# Designing an antibody Fv against a Lactococcus DUF771 domain-containing protein

Target sequence: MEQQMLTAQVTLVIPEDKVLIDKVEYQELKKSHLVTIDSMQEFCSYAGWSPDTMTKILLKPSIRNSIDIERNEEGWAYYGLGQGNHWWFLAEQAMDFIKNDLKKYIGK

Starting Fv, numbered sequentially along each chain: VH: QVQLQQSGPELVKPGASVKISCKASGYIFPYSHASWVKQRPGEGPEWIGRIFLPKGDTSSTGKFKDKATLTADKSSNTAYIHLSSLTSEDSAVYFCARYDNVLNRSYWGQGTTLTVSS VL: DIQMTQSPASLSASVGEAVTITCRLSENADNYLAWYQQKQGKSPQLLVYRASKLAEGVPSRFSGSGSGTQFSLKINSLQPEDFGTYYCQHTLSDIQTFGGGTKLEIK

Co-folded model of the target and the binder:
């Protein structure tokens, strides 16, 4: 007696704040690195700078125009200015900035 | 897989207006921009402007400030460019582009041909 | 306005050769420069972002270098599919213009 199988096509809606990826890919991302840095304090902990010093640097127009997500399509910093807004950063680009670019602003 | 689908070709008379759409299918990081590019035959791409999708803030070159108005509808994942007071100089292919700044990927629409003819 | 000078304007080369295209800016763009390839009748395609990082799926024969005001795109061991027009674009600020282009033709 052969086993019968039924195949159906189903459409699933992915919420705007969710991403569908395979399990192996998700586990690699989770193990490899953070997607975001969720505060100025955390960002500064990786840089070894104070929040006040880092904020002054990031507010310089030449820097802000390049890194501010709102001002540059390749931006990676969300400026937490004003009530209800919080700093956060795309982790890969932020760590690259710390490693390769931050030294240019020492003493500025 | 992300795809950008633009509205079809437009043939319009001088002085008219046109609205070109660019609908994204698939997931793109929402804190990102949509941009528009003009390209006349035999010429290189000319950047028009961009819109920051979460807030609707726009930036454009001075050349296009009074010519093009950029808008978006987040619920339909669609960006729009509205071109007004059309002349023969506005005849071109118009591309939309989206940049996913998490994945560092650029997505482009197929282009929309605009012909302004008397 | 940031002035962008892309050179050469055109270039002829054979399959298997290496070529270098340059882009010079009037103002410092740090590493916010992108390279695009455009085939006739098609939309531009991203090759390099942040001056030196390859976009996903781009063959390793492409490489970008430079910072500040001078940037280069190198293509090693040209393939038939590499012929077309190449554009640089600064991505530093609110205005993100393109260079004048380099047409790469088969010799």
């Amino acid at each position: 007696m052969e086993q019968q199988m039924l195949t159906a096509q189903v459409t699933l809606v992915i919420p705007e704040d969710k991403v569908l990826i395979d399990k192996v890919e998700y586990q690699e991302l989770k193990k490899s690195h953070l997607v975001t840095i969720d505060s100025m304090q955390e960002f500064c902990s990786y840089a070894g700078w104070s929040p006040d010093t880092m904020t002054k640097i990031l507010l310089k127009p030449s820097i802000r125009n390049s890194i501010d997500i709102e001002r540059n399509e390749e931006g990676w910093a969300y400026y937490g200015l004003g009530q209800g807004n919080h700093w956060w950063f795309l982790a890969e680009q932020a760590m690259d900035f710390i490693k390769n670019d931050l030294k240019k602003y020492i003493g500025k | 897989q992300v795809q950008l689908q633009q509205s079809g070709p437009e043939l319009v008379k001088p002085g008219a207006s046109v609205k070109i759409s660019c609908k994204a299918s698939g997931y793109i990081f929402p804190y990102s921009h949509a941009s528009w590019v003009k390209q006349r035959p035999g010429e290189g791409p000319e950047w028009i402007g961009r819109i920051f999708l979460p807030k609707g803030d726009t930036s454009s070159t001075g050349k296009f400030k009074d010519k093009a108005t950029l808008t978006a509808d987040k619920s339909s994942n669609t960006a729009y460019i509205h071109l007004s007071s059309l002349t023969s100089e506005d005849s071109a292919v118009y591309f939309c582009a989206r940049y996913d700044n998490v994945l560092n990927r650029s997505y482009w629409g197929q282009g929309t041909t605009l012909t302004v003819s008397s | 306005d940031i002035q962008m000078t892309q050179s050469p304007a055109s270039l002829s080369a054979s399959v298997g050769e290496a070529v270098t295209i340059t882009c010079r800016l009037s103002e410092n763009a740090d590493n916010y420069l992108a390279w695009y390839q455009q085939k006739q009748g098609k939309s531009p395609q991203l090759l390099v972002y942040r001056a030196s990082k390859l976009a996903e799926g781009v063959p390793s024969r492409f490489s970008g270098s430079g910072s500040g005001t001078q940037f280069s795109l190198k293509i090693n061991s040209l393939q038939p599919e590499d012929f077309g027009t190449y554009y640089c674009q600064h991505t530093l600020s609110d205005i993100q213009t393109f260079g004048g282009g380099t047409k790469l033709e088969i010799k």

All structures and binding effects here, however plausible, are computed rather than measured.

## Trial 1

VH His33 rests against target Glu70 and Glu73, and VH Tyr99 against Glu73 and Glu74. Is predicted binding lost with VH His33 to Phe and Tyr99 to Trp?

No, it is predicted to improve, and this variant becomes the current lead. Both new rings keep the same partners, while VH Ser35 gains a hydrogen bond to target Glu73. The larger rings may fit this loop more snugly.

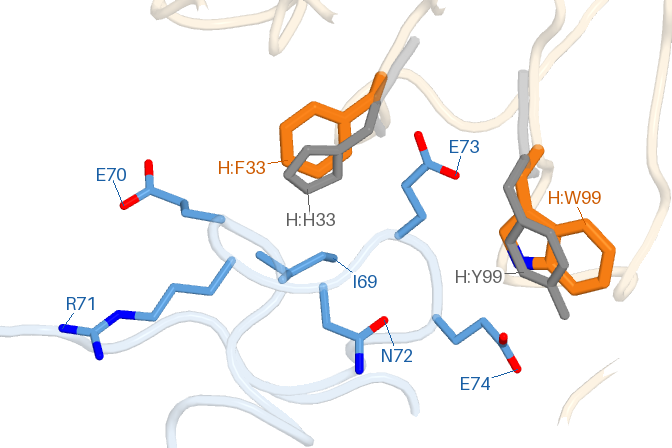
VH His33 to Phe and Tyr99 to Trp beside target Glu70, Glu73 and Glu74, with old side chains gray, new ones orange and target residues blue. Here and below, any dashes link polar atoms that lie close in one sampled model; the text follows the consensus of the predictions, so the two can differ.

## Trial 2

VL Asp30 and Leu92 both graze target Ser66, and the leucine also brushes Asn65, Arg71 and Asn72. Assume VL Asp30 to Asn and Leu92 to Asn are introduced. Is binding predicted to drop?

Yes, it is predicted to drop. Both asparagines hydrogen-bond to target Ser66, while VL Tyr32 loses contact with target Asn72. These contacts do not clearly explain the decline.

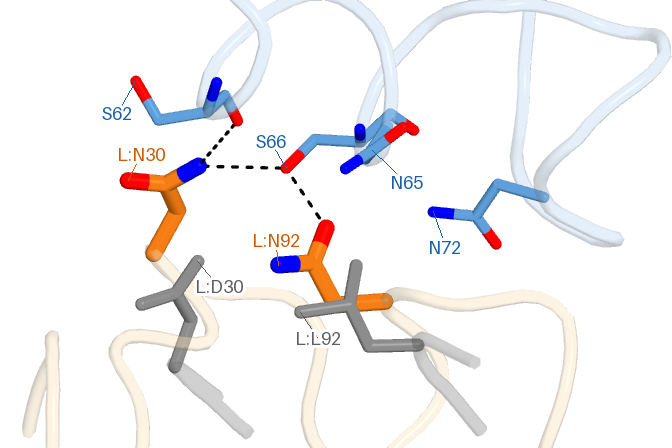
VL Asp30 to Asn and Leu92 to Asn near target Asn65, Ser66 and Asn72.

## Trial 3

Neither VH Pro30 nor VL Ser93 touches the target consistently. Would one anticipate weaker predicted binding with VH Pro30 to Ser and VL Ser93 to Gly?

Yes, weaker binding is predicted. The only new contact is a faint one between VL Gly93 and target Arg71, which explains little. Both substitutions could make their loops floppier.

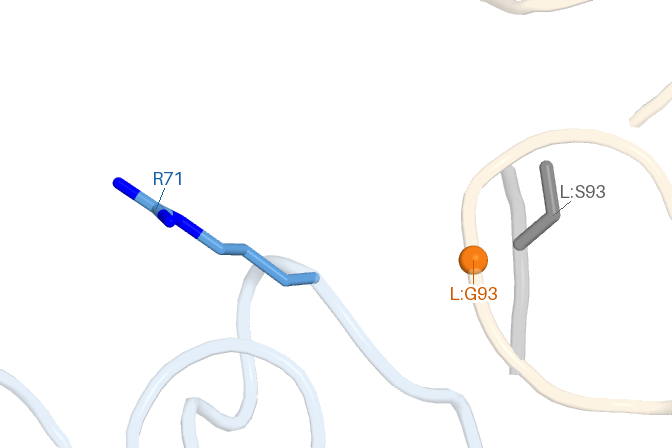
VL Ser93 to Gly near target Arg71.

## Trial 4

VH Phe52 lies against target Glu70, VL Leu92 skims Ser66 and nearby residues, and VL Gln96 just reaches Glu73. Is predicted binding lost with VH Phe52 to Tyr, VL Leu92 to Asn and VL Gln96 to Arg?

No, a gain is predicted, and all three carry forward. In a shifted pose, VH Tyr52 hydrogen-bonds to target Glu70, and the VL Asn92 backbone to Ser66. VL Arg96 hydrogen-bonds to target Asn72 and forms a salt bridge with Glu73. Positive charge plausibly suits this acidic loop, though no substitution is isolated.

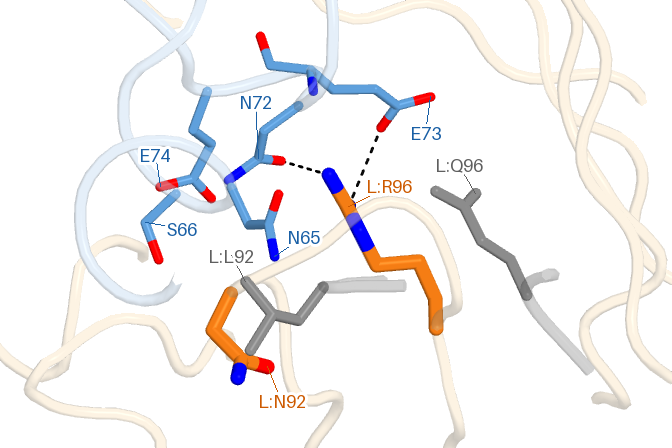
VL Leu92 to Asn and Gln96 to Arg near target Ser66, Asn72 and Glu73.

## Trial 5

VH Phe33 spans target Glu70 through Glu73, and VL Arg96 engages Asn72 and Glu73. Assume VH Phe33 to His and VL Arg96 to Gln are introduced. Is binding predicted to drop?

Yes, a drop is predicted. VH His33 hydrogen-bonds to the target Ile69 backbone, and VL Gln96 keeps the bond to Asn72. The salt bridge to target Glu73 disappears, a possible cause, and VH Tyr52 loses its bond to Glu70.

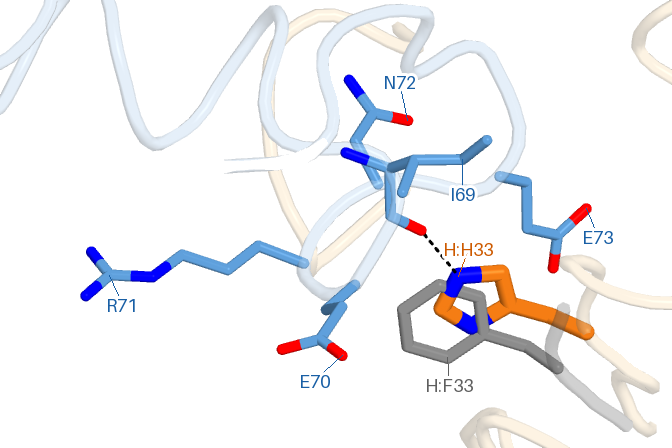
VH Phe33 to His beside target Ile69 through Glu73.

## Trial 6

VH Tyr52 hydrogen-bonds to target Glu70, VL Tyr32 contacts Ser66 and Glu74, and framework VL Tyr49 grazes Glu74. Would one anticipate weaker predicted binding with VH Tyr52 to Phe, VL Tyr32 to Glu and VL Tyr49 to Asp?

Yes, far weaker binding is predicted. VH Phe52 keeps only its packing, VL Glu32 hydrogen-bonds to target Ser66, and VL Asp49 sits close to Glu74. Adding acids beside an acidic loop probably causes repulsion.

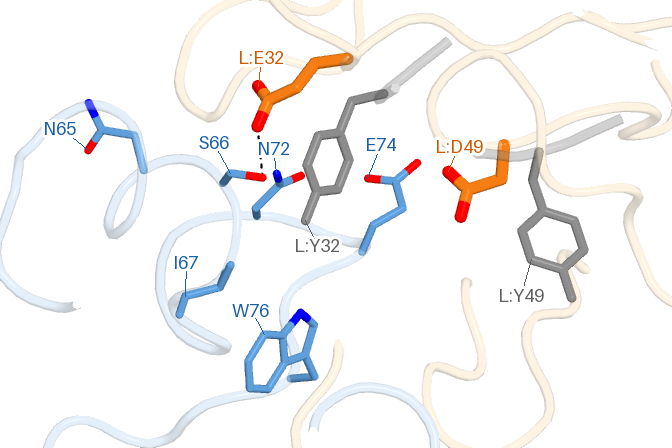
VL Tyr32 to Glu and Tyr49 to Asp near target Ser66 and Glu74.

## Trial 7

VH Arg50 only brushes target Arg71 and Glu73. VH Asn101 touches target Leu90 and hydrogen-bonds with Gly75 and Gln93. Is predicted binding lost with VH Arg50 to Lys and Asn101 to Tyr?

No, it is predicted to improve, and both join the current lead. The pose shifts, with VH Lys50 pairing with target Glu73 and bonding to the Arg71 backbone. VH Tyr101 nestles against target Leu34, Glu74, Gly75 and Leu90, bonding to the Glu73 and Gly75 backbones. Better charge placement and broader packing may both contribute.

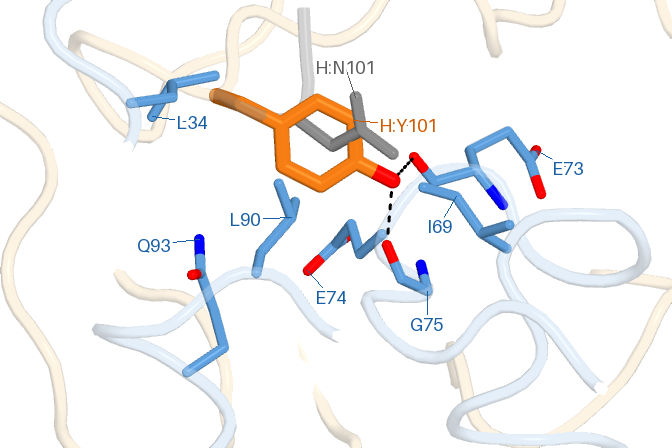
VH Asn101 to Tyr among target Leu34, Glu73, Gly75 and Leu90.

## Trial 8

VH Tyr52 bonds to target Glu70, VL Asn92 to Ser66, and VL Arg96 to Asn72, Glu73 and now Glu74. Assume VH Tyr52 to Gln, VL Asn92 to Gln and VL Arg96 to Tyr are introduced. Is binding predicted to drop?

Yes, it is predicted to drop steeply. The Fv cannot be placed reliably, so its new contacts are unknown. Losing two salt bridges and the VH ring may be responsible.

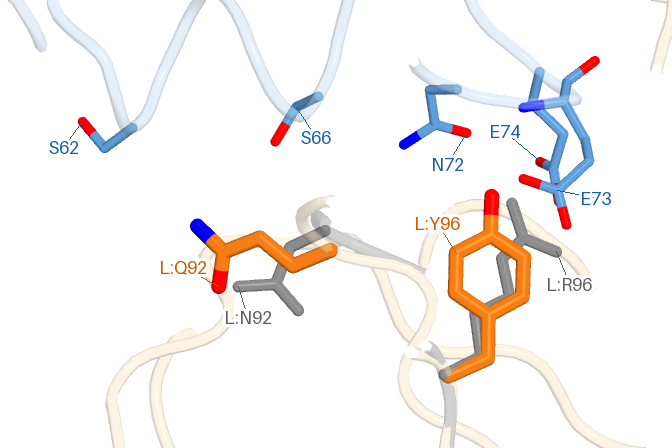
VL Arg96 to Tyr and Asn92 to Gln, overlaid on the earlier pose near target Ser66, Glu73 and Glu74.

## Trial 9

VH Tyr31 sits against target Ile69, Tyr78 and Trp88, while VH Phe33 covers Glu70 through Glu73. Would one anticipate weaker predicted binding with VH Tyr31 to Ile and Phe33 to Met?

Yes, much weaker binding is expected, and no trustworthy pose emerges. Both replacements are hydrophobic, so ring shape may matter at one or both positions.

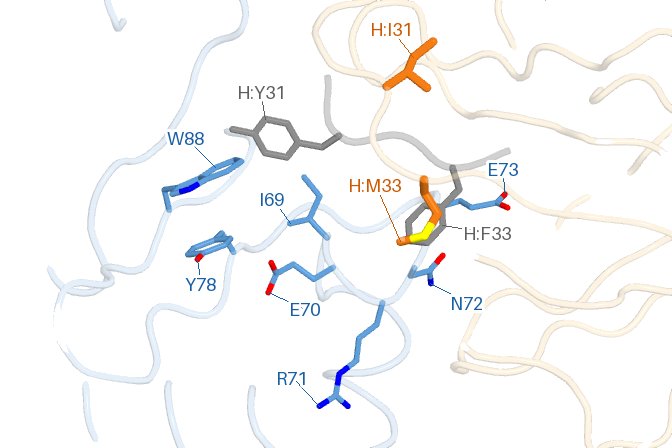
VH Tyr31 to Ile and Phe33 to Met, overlaid on the earlier pose near target Glu70, Tyr78 and Trp88.

## Trial 10

VH Tyr31 contacts target Ile69, Tyr78 and Trp88, and the VL Thr91 and Asn92 backbones bond to target Asn72 and Ser66, respectively. Is predicted binding lost with VH Tyr31 to Phe, VL Thr91 to Val and VL Asn92 to Gln?

Yes, it is predicted to decline sharply. VH Phe31 and VL Val91 keep those contacts, but VL Gln92 loses its bond and VL Arg96 its salt bridge to target Glu74. These modest changes only partly explain so large a fall.

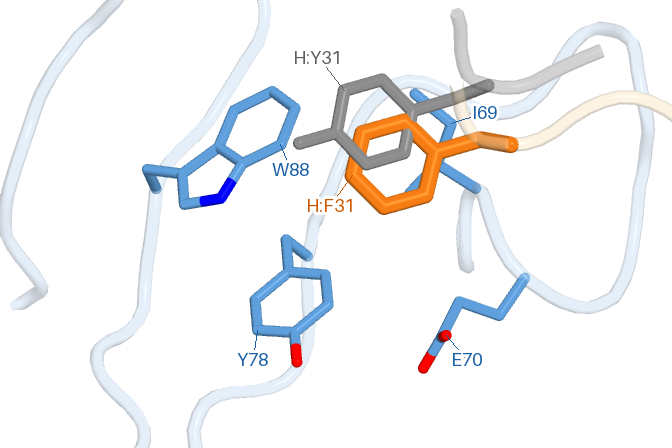
VH Tyr31 to Phe beside target Ile69, Tyr78 and Trp88.

## Trial 11

VH Tyr52 bonds to target Glu70, VH Trp99 leans on Glu74, and VL Lys53 pairs with target Asp96. Assume VH Tyr52 to Leu, VH Trp99 to Leu and VL Lys53 to Arg are introduced. Is binding predicted to drop?

Yes, a large drop is predicted. All three keep their partners, but the hydrogen bond to target Glu70 goes, and VH Tyr101 loses hold of Gly75. Leucines may support the surrounding interface less well than rings do.

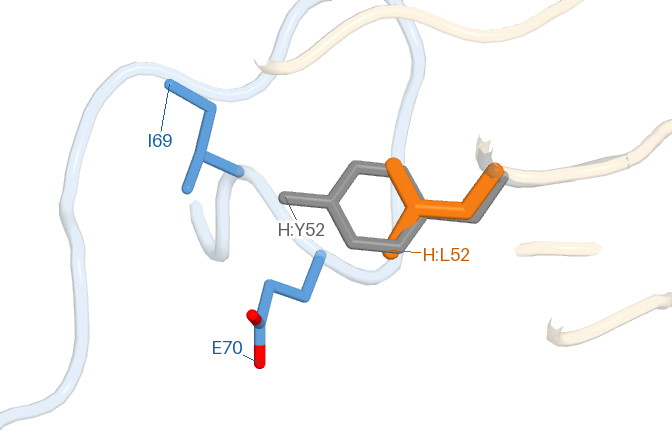
VH Tyr52 to Leu beside target Ile69 and Glu70.

## Trial 12

VH Tyr52 bonds to target Glu70, VH Tyr101 to the Glu73 and Gly75 backbones, and VL Arg96 to Asn72, Glu73 and Glu74. Would one anticipate weaker predicted binding with VH Tyr52 to Phe, VH Tyr101 to Asn and VL Arg96 to Leu?

Yes, far weaker binding is predicted. The pose shifts, VH Asn101 resumes its original contacts, and VH Phe52 and VL Leu96 offer only packing. VH Lys50 also loses its salt bridge, so unpaired target glutamates and reduced packing are likely contributors.

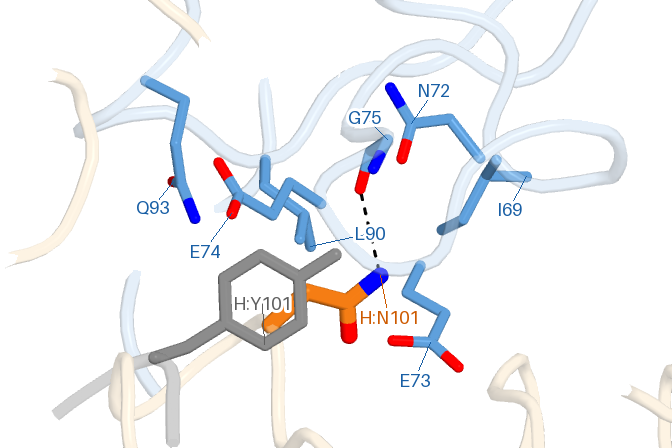
VH Tyr101 to Asn near target Gly75, Leu90 and Gln93.

## Trial 13

VH Tyr27 lies along a target helix at Glu28, Lys31 and Ser32, while VH Tyr101 spans the acidic loop, Leu34 and Leu90. Is predicted binding lost with VH Tyr27 to Asp and Tyr101 to Leu?

Yes, it is predicted to decline greatly. VH Asp27 scarcely reaches target Lys31. VH Leu101 touches target Ile69, Glu74 and Leu90 but makes no hydrogen bonds. Lost helix packing, lost backbone bonds or both could account for this.

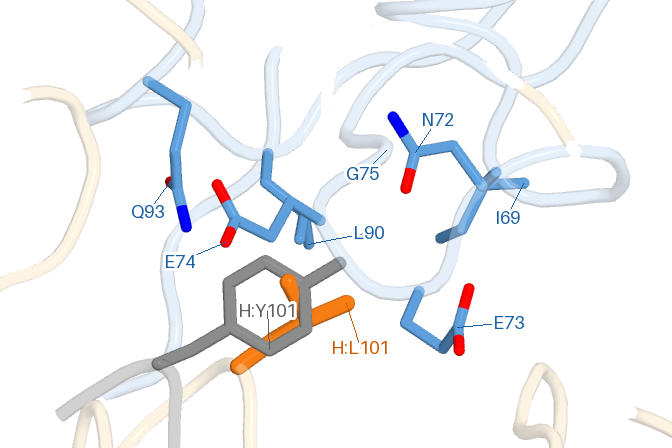
VH Tyr101 to Leu near target Ile69, Glu74 and Leu90.

## Trial 14

VH Phe33 covers target Glu70 through Glu73, and VH Tyr52 bonds to Glu70. Assume VH Phe33 to Asp and Tyr52 to Val are introduced. Is binding predicted to drop?

Yes, it is predicted to plunge, leaving no dependable pose. Removing two rings while placing an acid near the target's glutamates probably spoils both shape and charge matching.

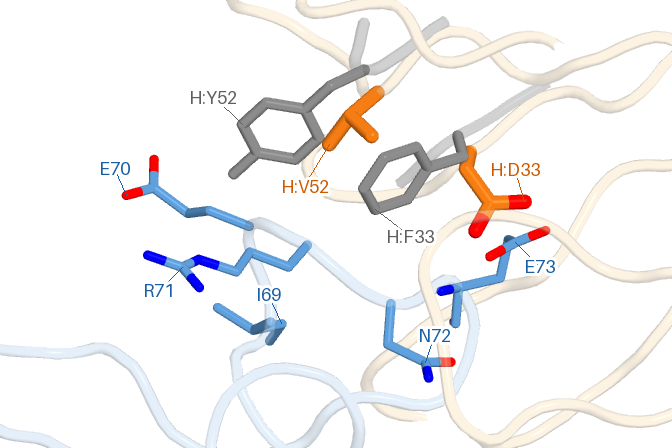
VH Phe33 to Asp and Tyr52 to Val, overlaid on the earlier pose near target Glu70 and Glu73.

## Trial 15

VH Phe33 and Tyr52 both rest on the target loop around Glu70. Would one anticipate weaker predicted binding with VH Phe33 to His and Tyr52 to Phe?

No, comparable binding is predicted, and the current lead stays. VH His33 bonds to the target Glu70 backbone and VH Phe52 still contacts Glu70, though VH Lys50 loses its salt bridge. Keeping rings here seems more important than the tyrosine hydroxyl. This also hints that losing VL Arg96 drives the decline in trial 5.

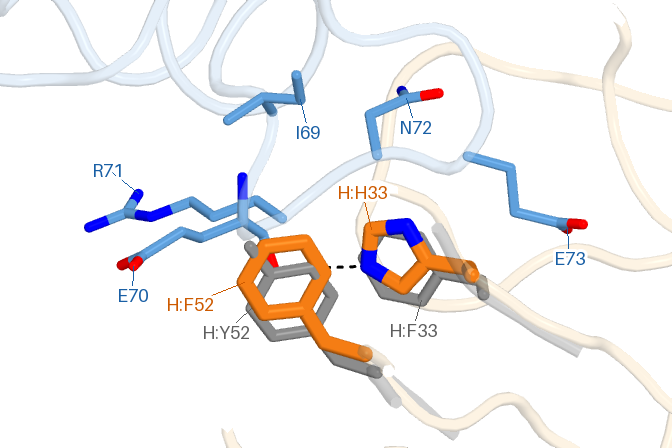
VH Phe33 to His and Tyr52 to Phe beside target Ile69 through Glu73.

## What the predictions favor

The best design comes from trial 7 and is predicted to bind far better than the start, with a confidently modelled interface. It carries VH His33 to Phe, Arg50 to Lys, Phe52 to Tyr, Tyr99 to Trp and Asn101 to Tyr, plus VL Leu92 to Asn and Gln96 to Arg.

Final sequence: VH: QVQLQQSGPELVKPGASVKISCKASGYIFPYSFASWVKQRPGEGPEWIGKIYLPKGDTSSTGKFKDKATLTADKSSNTAYIHLSSLTSEDSAVYFCARWDYVLNRSYWGQGTTLTVSS VL: DIQMTQSPASLSASVGEAVTITCRLSENADNYLAWYQQKQGKSPQLLVYRASKLAEGVPSRFSGSGSGTQFSLKINSLQPEDFGTYYCQHTNSDIRTFGGGTKLEIK

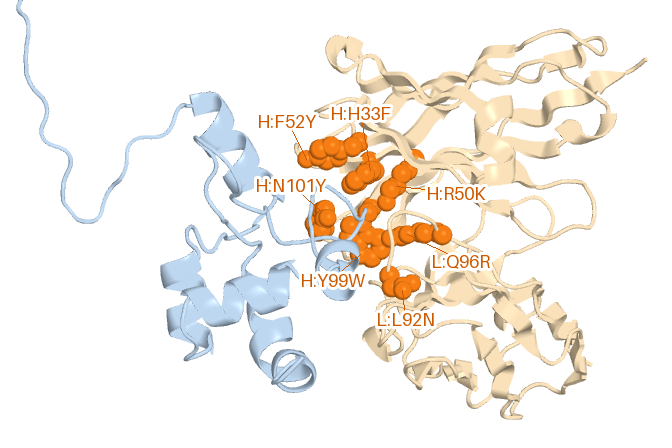
The final complex, with the target pale blue, the binder pale orange and side chains that differ from the start as orange spheres.

Because every trial combines substitutions, individual preferences are inferences. The predictions favor surrounding the target's acidic Glu70 to Glu74 loop with rings and positive charge: Phe or His at VH 33, Tyr or Phe at VH 52, Trp at VH 99, Lys at VH 50 and Arg at VL 96. They also favor VH Tyr101, which combines hydrophobic packing with bonds to the target backbone, and keeping the flanking tyrosines at VH 27, VH 31 and VL 32.

They disfavor trading these rings for aliphatic or small polar side chains, removing VL Arg96, and adding acids near the target's glutamates.